# Design review: an antibody Fv against an EthD domain-containing protein

Target, an EthD domain-containing protein from leotiomyceta: MGKSQGLFSVTISAKRKPGMDEDAYHKYISETHAGHLKHLLVEKKIVDYTMDIENLFPNLPSINRSPYDAFVTIVFRNIEDYVSVKNDPHYMSVVNPDHGNFADGPSTMMSFGWFEKHVADGKLVEG

Starting Fv: VH: EVQLQQSGAELVRPGALVKLSCKASGFTFTSYVIHWVKQRPEQGLELIGWIYFGNGVTIYDPKFQDKASITADTSSNTAYLQLSSLTSEDTAVYYCARNDFLALAYWGQGTTLTVSS VL: DIKMTQSPSSMSASLGESVTITCKASRDIFKELSWYQQKPWKSPKTLIYYADRLNDGVPSRFSGSGSGQDYSLTISSLESDDTATYYCLQLFTKYFTFGSGTKLELK

The two are predicted to dock like this:
Amino acid sequence: MGKSQGLFSVTISAKRKPGMDEDAYHKYISETHAGHLKHLLVEKKIVDYTMDIENLFPNLPSINRSPYDAFVTIVFRNIEDYVSVKNDPHYMSVVNPDHGNFADGPSTMMSFGWFEKHVADGKLVEG
Amino acid sequence: EVQLQQSGAELVRPGALVKLSCKASGFTFTSYVIHWVKQRPEQGLELIGWIYFGNGVTIYDPKFQDKASITADTSSNTAYLQLSSLTSEDTAVYYCARNDFLALAYWGQGTTLTVSS
Amino acid sequence: DIKMTQSPSSMSASLGESVTITCKASRDIFKELSWYQQKPWKSPKTLIYYADRLNDGVPSRFSGSGSGQDYSLTISSLESDDTATYYCLQLFTKYFTFGSGTKLELK
């Protein structure tokens, strides 16, 4: 078990809704969707909320590129903090249904894991 | 152990008011919601509403907005469902249940309400 | 509001057969769907959560599948204990919606 930092994460691997413009998707998730969610995450003591948005450097050689358009990670110390986000009336009324405006449900994947930082802001993280 | 213990059966007259209870144990209740679900005899299940214990906010299905009042007492870990202006349409079994990540994983035993003239 | 269309409303089948019950949502619900078994005079029992995850203690002859709007519960090798009413439930929005139920009887 990851003993050094006491952090857990959920990662959503997502594709954009069929037919949605790529730049529109990027703008929507970064501004509109994140805007709906980020203050609730702070209220519930979530540690970190990040998005990796794909198709940067499309000509960079690699062995395999991911088929997903985005990876969204939420980091927490206690499962109860994450549960309290998902059960919050704001999440159920606003945040969760908003996924229908930009995400493809059939291709969405969810992963839970231990989260570790080893370098943050250009500095080594002490364990 | 997570447990939801509901109050006993009620037999009441039309026009009356009744308050049903659901006592929770075995979990950190402030991170969770309790849902109230109605099932009329030989009918399906339907949502009445739910209460989030973290901030006390309630959500009601619109058809129960003027019928039901959901409250909680944090000192006793108990959720309540109050039903007013009772009619024969309110005769049903009422369940409380806890939402656990995309499922109502824990159910109370149900409370039978009979509204009879 | 999300409408859940569950079918069939009732069915009969023989011991050892395989049956499939379906639920269709009026919009993409991102696999936020669960399946329940209810026997007379009993509370519902959770079979499947997140469309295809088997709940603890549930026999592996129960399976769930689906994504988007279309979801199924399959019961293989039917046993007499499987006589019950089955419901789907979406928990994607604040007004969670049950399917109308499927009453399963064995011949």

The starting Fv covered a largely helical surface running from Ile79 to Pro106 of the target, together with Lys44. Its heavy chain (HC) lay over Val83, Asn87 and Pro89, while its light chain (LC) met Asn96, Pro97 and the stretch from His99 to Pro106.

Every structure and binding outcome here came from computation, and none was measured. Binder residues are marked HC or LC and numbered sequentially along each chain, and unmarked residues belong to the target. Each variant was compared with its parent, the best design up to that point.

## CDR-L1 and the heavy-chain aromatics

The first variant combined HC Tyr32 to Ser with LC Phe30 to Pro, and predicted binding was greatly reduced. In the parent, the CDR-H1 tyrosine rested against Glu80 and Val83, while the CDR-L1 phenylalanine covered His99, Gly100, Ala103, Asp104 and Gly105. The variant could not be placed reliably on the target. Losing either ring may have been costly, but their effects could not be separated.

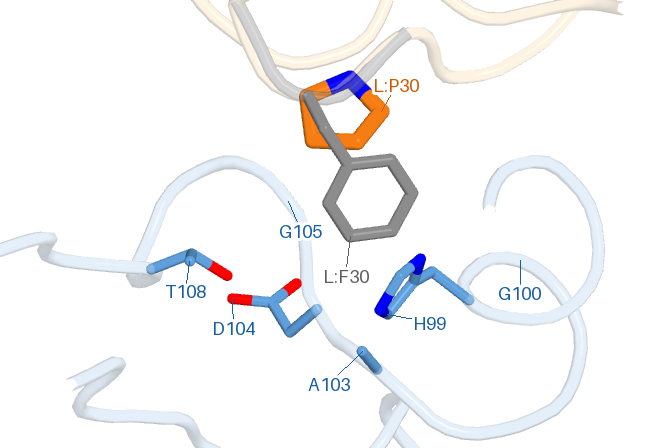
LC Phe30 to Pro is overlaid on the parent's pose, with the old side chain gray, the new one orange and target residues, including His99, Gly100 and Gly105, blue. Each close-up shows one of several predicted models, with close polar atoms joined by dashes; a bond that most other predictions lack is treated as absent in the text.

Swapping HC Trp50 to Leu, HC Tyr52 to Gln and LC Phe30 to Met together also sharply reduced predicted binding. In CDR-H2, the tryptophan had touched Pro89 and Met92, and the tyrosine had lain along Asn87, Asp88 and Pro89 while hydrogen-bonding to Lys44. No dependable complex emerged. Each swap replaced a flat ring with a more flexible side chain, which plausibly fitted the surface less well.

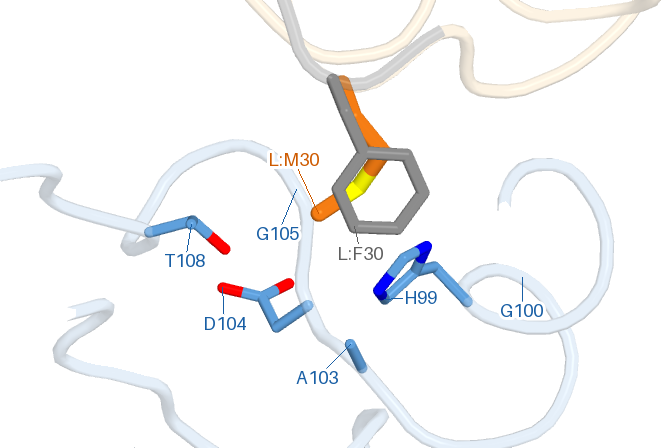
LC Phe30 to Met is shown on the parent's pose near His99, Ala103 and Gly105.

LC Glu32 to Asn, made alone, left predicted binding far below the parent's. This CDR-L1 glutamate had formed a hydrogen bond with Asn96. Asparagine is shorter and uncharged, so reach or charge may have mattered, although the model was too uncertain to show which.

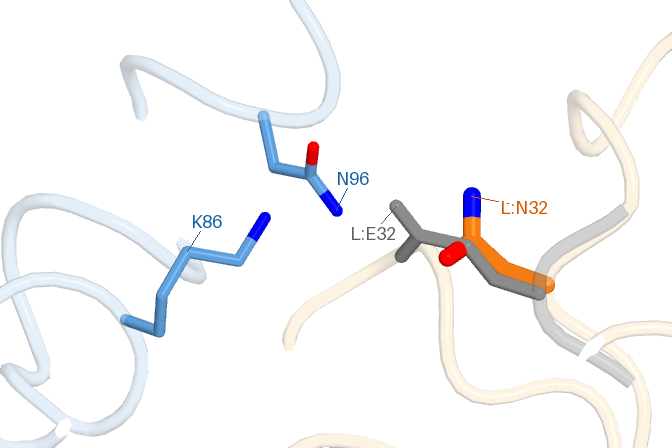
LC Glu32 to Asn is overlaid on the parent's pose beside Lys86 and Asn96.

With HC Val57 to Asp and LC Phe30 to Tyr, predicted binding was again much reduced. The CDR-H2 valine had leaned on Pro89, a poor partner for a charged group. Tyrosine kept the CDR-L1 ring but added a hydroxyl that might not have fitted against the His99 to Gly105 stretch. With no trustworthy placement, either explanation remained possible.

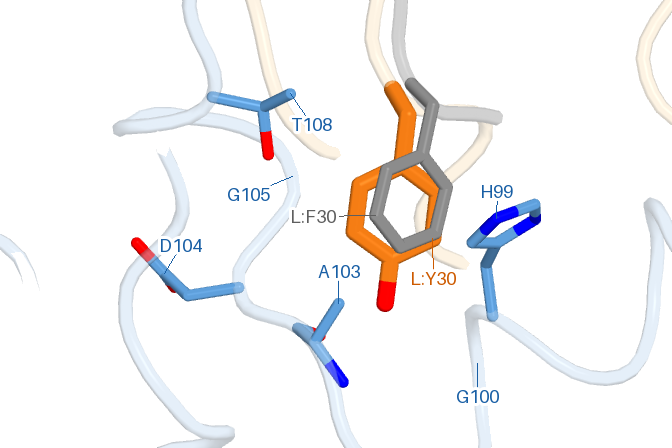
LC Phe30 to Tyr is set on the parent's pose near His99, Gly100 and Asp104.

Pairing HC Phe101 to Asn with LC Asp28 to Glu produced a large reduction in predicted binding. The CDR-H3 phenylalanine had occupied a hydrophobic patch of Ile79, Tyr82 and Val83, and the CDR-L1 aspartate had hydrogen-bonded to the Gly105 backbone. A polar amide would probably suit that patch poorly, and a longer acid could have misaligned the bond. The variant's position was unresolved, and the starting design remained the parent.

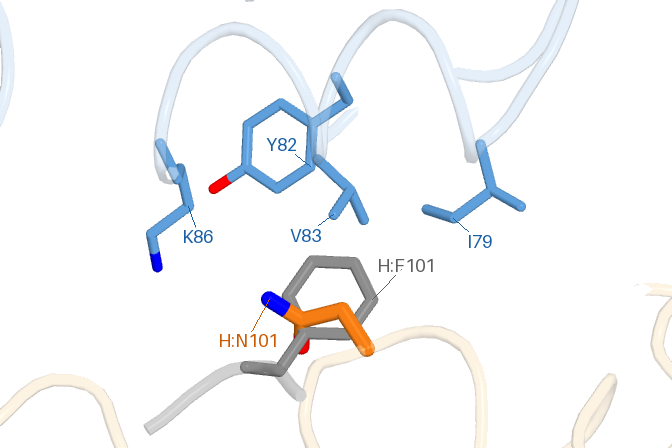
HC Phe101 to Asn is shown with Ile79, Tyr82, Val83 and Lys86.

## The heavy-chain loops around Val83 and Asn87

A variant carrying HC Ser31 to Leu, HC Val33 to Ser and HC Leu102 to Phe improved predicted binding. In CDR-H1, HC Ser31 had bonded to Asn87 through its backbone, whereas the leucine lay against Glu80 and Ser84. HC Ser33 only grazed Asn87, which the valine had contacted more fully. In CDR-H3, the new phenylalanine reached Lys86 and Met110, where leucine had made no lasting contact. The added packing may explain the gain, though no single swap could be credited. All three were carried forward.

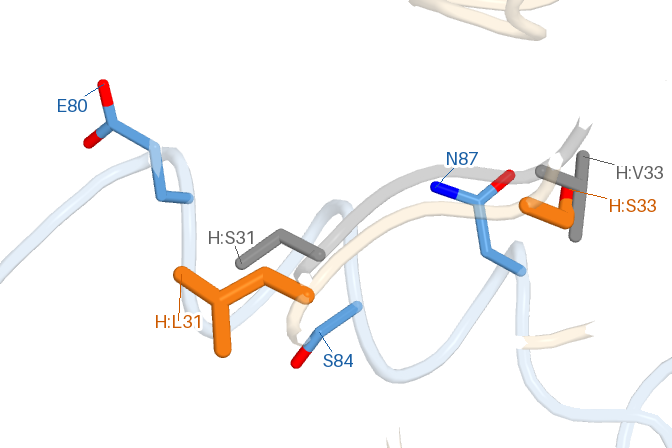
HC Ser31 to Leu and HC Val33 to Ser are shown with Glu80, Ser84 and Asn87.

On this new parent, HC Tyr52 to Arg reduced predicted binding severely. The tyrosine had supplied a hydrogen bond to Lys44 and a ring against Asn87, Asp88 and Pro89. Arginine removed the ring and would have brought positive charge near the lysine. Both were plausible penalties, but there was no reliable complex in which to check them.

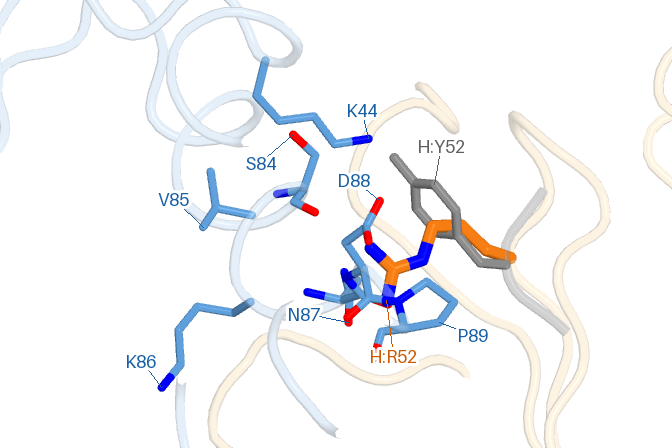
HC Tyr52 to Arg is overlaid on the parent's pose near Lys44, Asn87, Asp88 and Pro89.

Changing HC Phe101 to Leu improved predicted binding. In this parent the phenylalanine had engaged only Val83, while leucine nestled among Tyr82, Val83 and Lys86. HC Ser33 also gained backbone and side-chain hydrogen bonds to Asn87. The smaller, still hydrophobic residue seemed to let the heavy-chain loops settle more closely on the helix, and this variant became the parent.

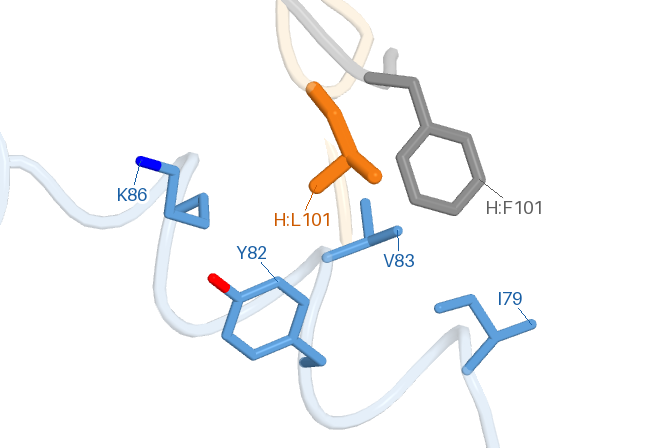
HC Phe101 to Leu appears beside Ile79, Tyr82, Val83 and Lys86.

After the swap of HC Tyr32 to Ala, predicted binding was reduced. The ring's contact with Val83 disappeared, and alanine merely brushed Asn87. Neighbouring HC Ser33 lost its hydrogen bonds to Asn87, suggesting that the tyrosine also helped position CDR-H1.

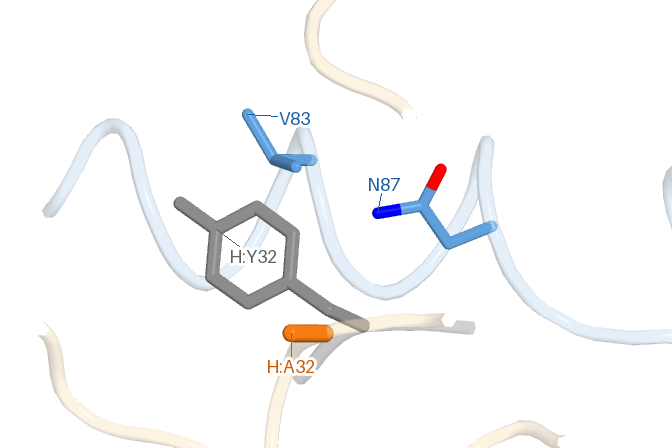
HC Tyr32 to Ala is shown with Val83 and Asn87.

HC Leu31 to Lys, LC Arg27 to Tyr and LC Phe30 to Leu together reduced predicted binding. The lysine kept the contacts with Glu80 and Ser84 and added a salt bridge to Asp81. At LC position 27, both residues only skimmed the target. LC Leu30 retained His99 and Gly105 but gave up Gly100, Ala103 and Asp104, and LC Lys94 lost its backbone hydrogen bond with Met92. These losses may have outweighed the salt bridge and new packing elsewhere against Glu80, Met110 and Phe112.

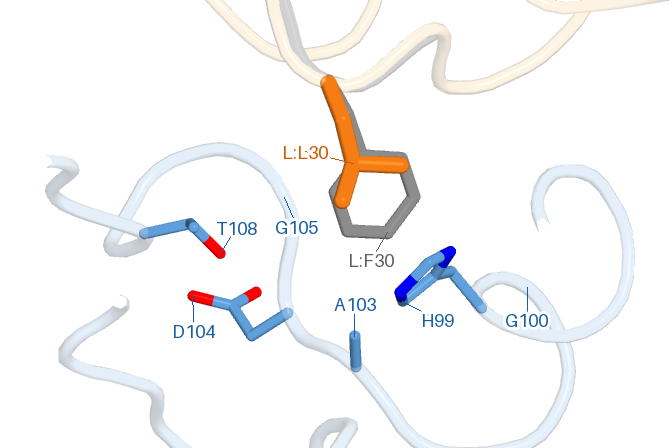
LC Phe30 to Leu is drawn with His99, Gly100, Ala103, Asp104, Gly105 and Thr108.

## The surface around Pro89 and Met92

HC Trp50 to Tyr lowered predicted binding. Tryptophan had spanned Pro89 and Met92, but the smaller ring reached only Met92. The backbone bond between LC Lys94 and Met92 was lost as well. Aromatic character alone appeared insufficient here, perhaps because the site needed the full width of the indole.

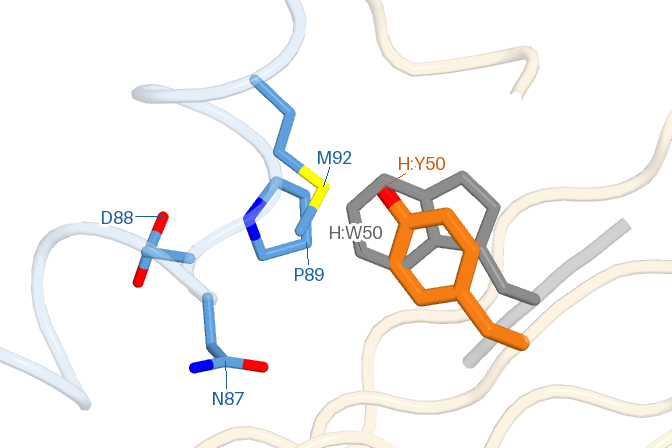
HC Trp50 to Tyr is shown with Asn87, Asp88, Pro89 and Met92.

When HC Trp50 to Ile was combined with LC Asp28 to Gln and LC Phe96 to Ile, predicted binding fell steeply. The swaps removed the indole over Pro89 and Met92, the acid bonded to the Gly105 backbone, and a CDR-L3 ring that also touched Met92. Thinner packing around the methionine was one possible cause, but the variant had no well-defined binding mode.

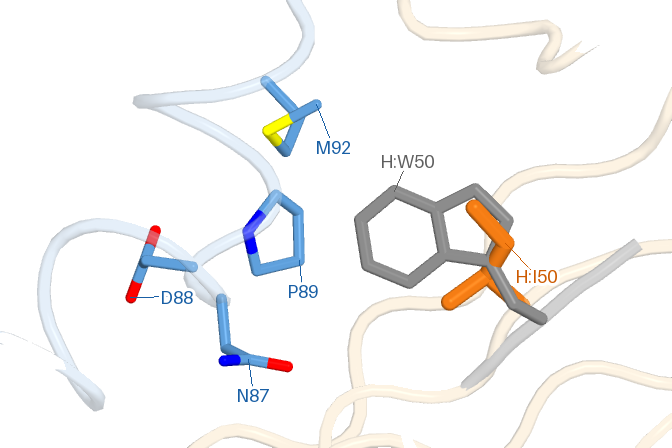
HC Trp50 to Ile is laid onto the parent's pose near Pro89 and Met92.

The variant with HC Ser33 to Gly and HC Ile59 to Tyr showed reduced predicted binding. Glycine kept only a faint contact with Asn87 in place of the serine's hydrogen bonds. In CDR-H2, isoleucine had rested on Pro89, while the bulkier tyrosine found no consistent partner. Either loss could have contributed.

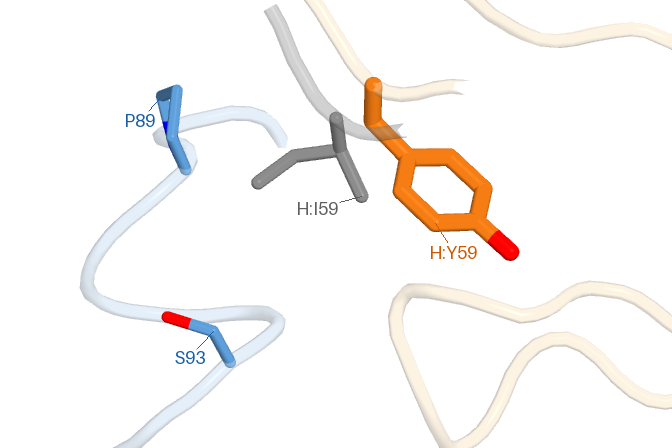
HC Ile59 to Tyr appears with Pro89 and Ser93.

## CDR-L1 over His99 to Gly105

On its own, LC Phe30 to Ser greatly reduced predicted binding. The ring's broad coverage shrank to a glancing touch on Gly105. Hydrogen bonds involving backbone atoms also vanished between LC Asp28 and Gly105, LC Lys94 and Met92, and HC Ser33 and Asn87. Losses across both chains suggested that the phenylalanine steadied the whole Fv on the target.

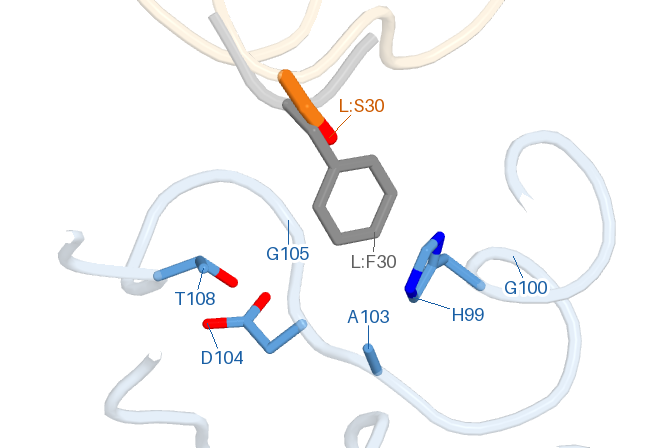
LC Phe30 to Ser is shown near His99, Gly100, Ala103 and Gly105.

LC Phe30 to Asn likewise brought a large drop in predicted binding. Asparagine made only marginal contact with Gly105 and Thr108, and HC Ser33 no longer hydrogen-bonded to Asn87. Glycines leave backbone exposed for a flat ring to lie on, and a small polar side chain probably could not cover that surface.

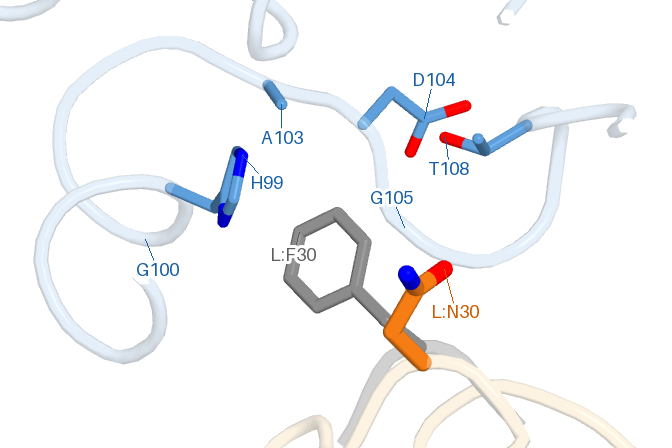
LC Phe30 to Asn is shown near His99, Gly105 and Thr108.

## CDR-H2 and CDR-L2 at the rim

With HC Asn55 to Val, predicted binding was strongly reduced. The CDR-H2 asparagine had lightly touched Asp88 and Pro89, and valine held no persistent contact. So small a contact change did not explain the size of the effect. Asparagine tolerates turn conformations that valine disfavours, so loop shape may have been involved.

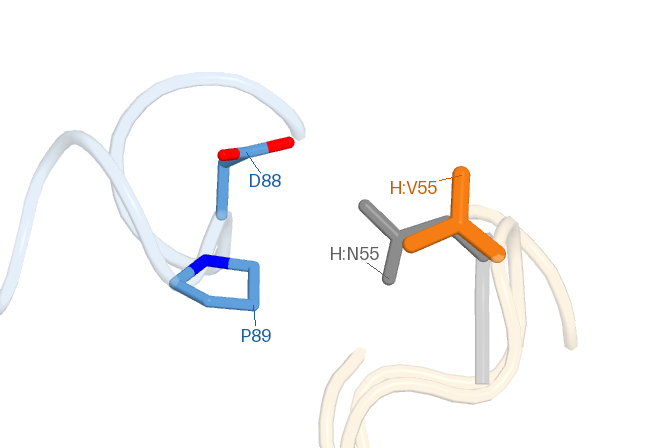
HC Asn55 to Val is drawn beside Asp88 and Pro89.

Combining HC Phe53 to Ser with LC Asp52 to Asn improved predicted binding. Neither position, in CDR-H2 and CDR-L2 respectively, contacted the target consistently before or after. Elsewhere, HC Tyr32 gained a hydrogen bond to Glu80, and LC Lys31 gained one to the Thr108 backbone. The benefit was presumably indirect and could not be assigned to either swap. Both were kept.

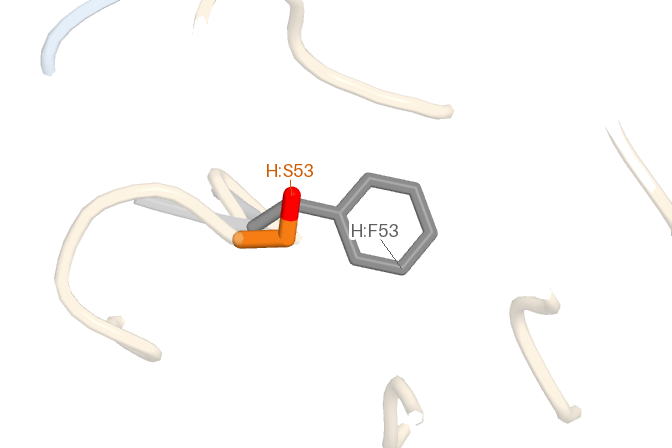
HC Phe53 to Ser is shown with no target residue close enough to draw.

## The whole interface

That variant was the best overall, with predicted binding greatly improved over the start. It carried HC Ser31 to Leu, HC Val33 to Ser, HC Phe53 to Ser, HC Phe101 to Leu, HC Leu102 to Phe and LC Asp52 to Asn.

Final Fv: VH: EVQLQQSGAELVRPGALVKLSCKASGFTFTLYSIHWVKQRPEQGLELIGWIYSGNGVTIYDPKFQDKASITADTSSNTAYLQLSSLTSEDTAVYYCARNDLFALAYWGQGTTLTVSS VL: DIKMTQSPSSMSASLGESVTITCKASRDIFKELSWYQQKPWKSPKTLIYYANRLNDGVPSRFSGSGSGQDYSLTISSLESDDTATYYCLQLFTKYFTFGSGTKLELK

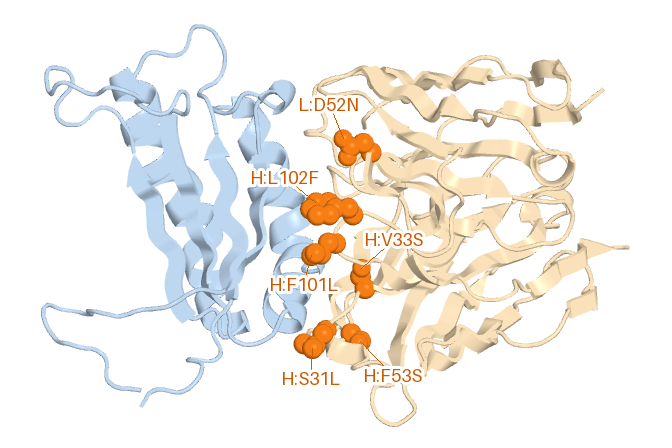
The final complex is shown with the target pale blue, the binder pale orange and the side chains that differ from the start as orange spheres.

Its interface was modelled with confidence. It included a salt bridge from LC Glu32 to Lys86 and a hydrogen bond from HC Asn55 to Asp88, which may help explain the earlier sensitivity of those positions.

In the light chain, the predictions favoured a phenyl ring at position 30 over His99 to Gly105 and a glutamate at position 32 beside Lys86 and Asn96. In the heavy chain, they favoured the broad HC Trp50 over Pro89 and Met92, HC Tyr52 by Lys44, HC Tyr32 against Val83, HC Asn55 near Asp88 and a compact hydrophobic HC Leu101 on the helix. HC Leu31, a hydrogen-bonding HC Ser33 and HC Phe102 were supported only as a group, as were HC Ser53 and LC Asn52.

The choices to avoid, by these predictions, were small polar residues at LC 30, a shorter neutral residue at LC 32, smaller side chains at HC 32 or HC 50, arginine at HC 52 and valine at HC 55.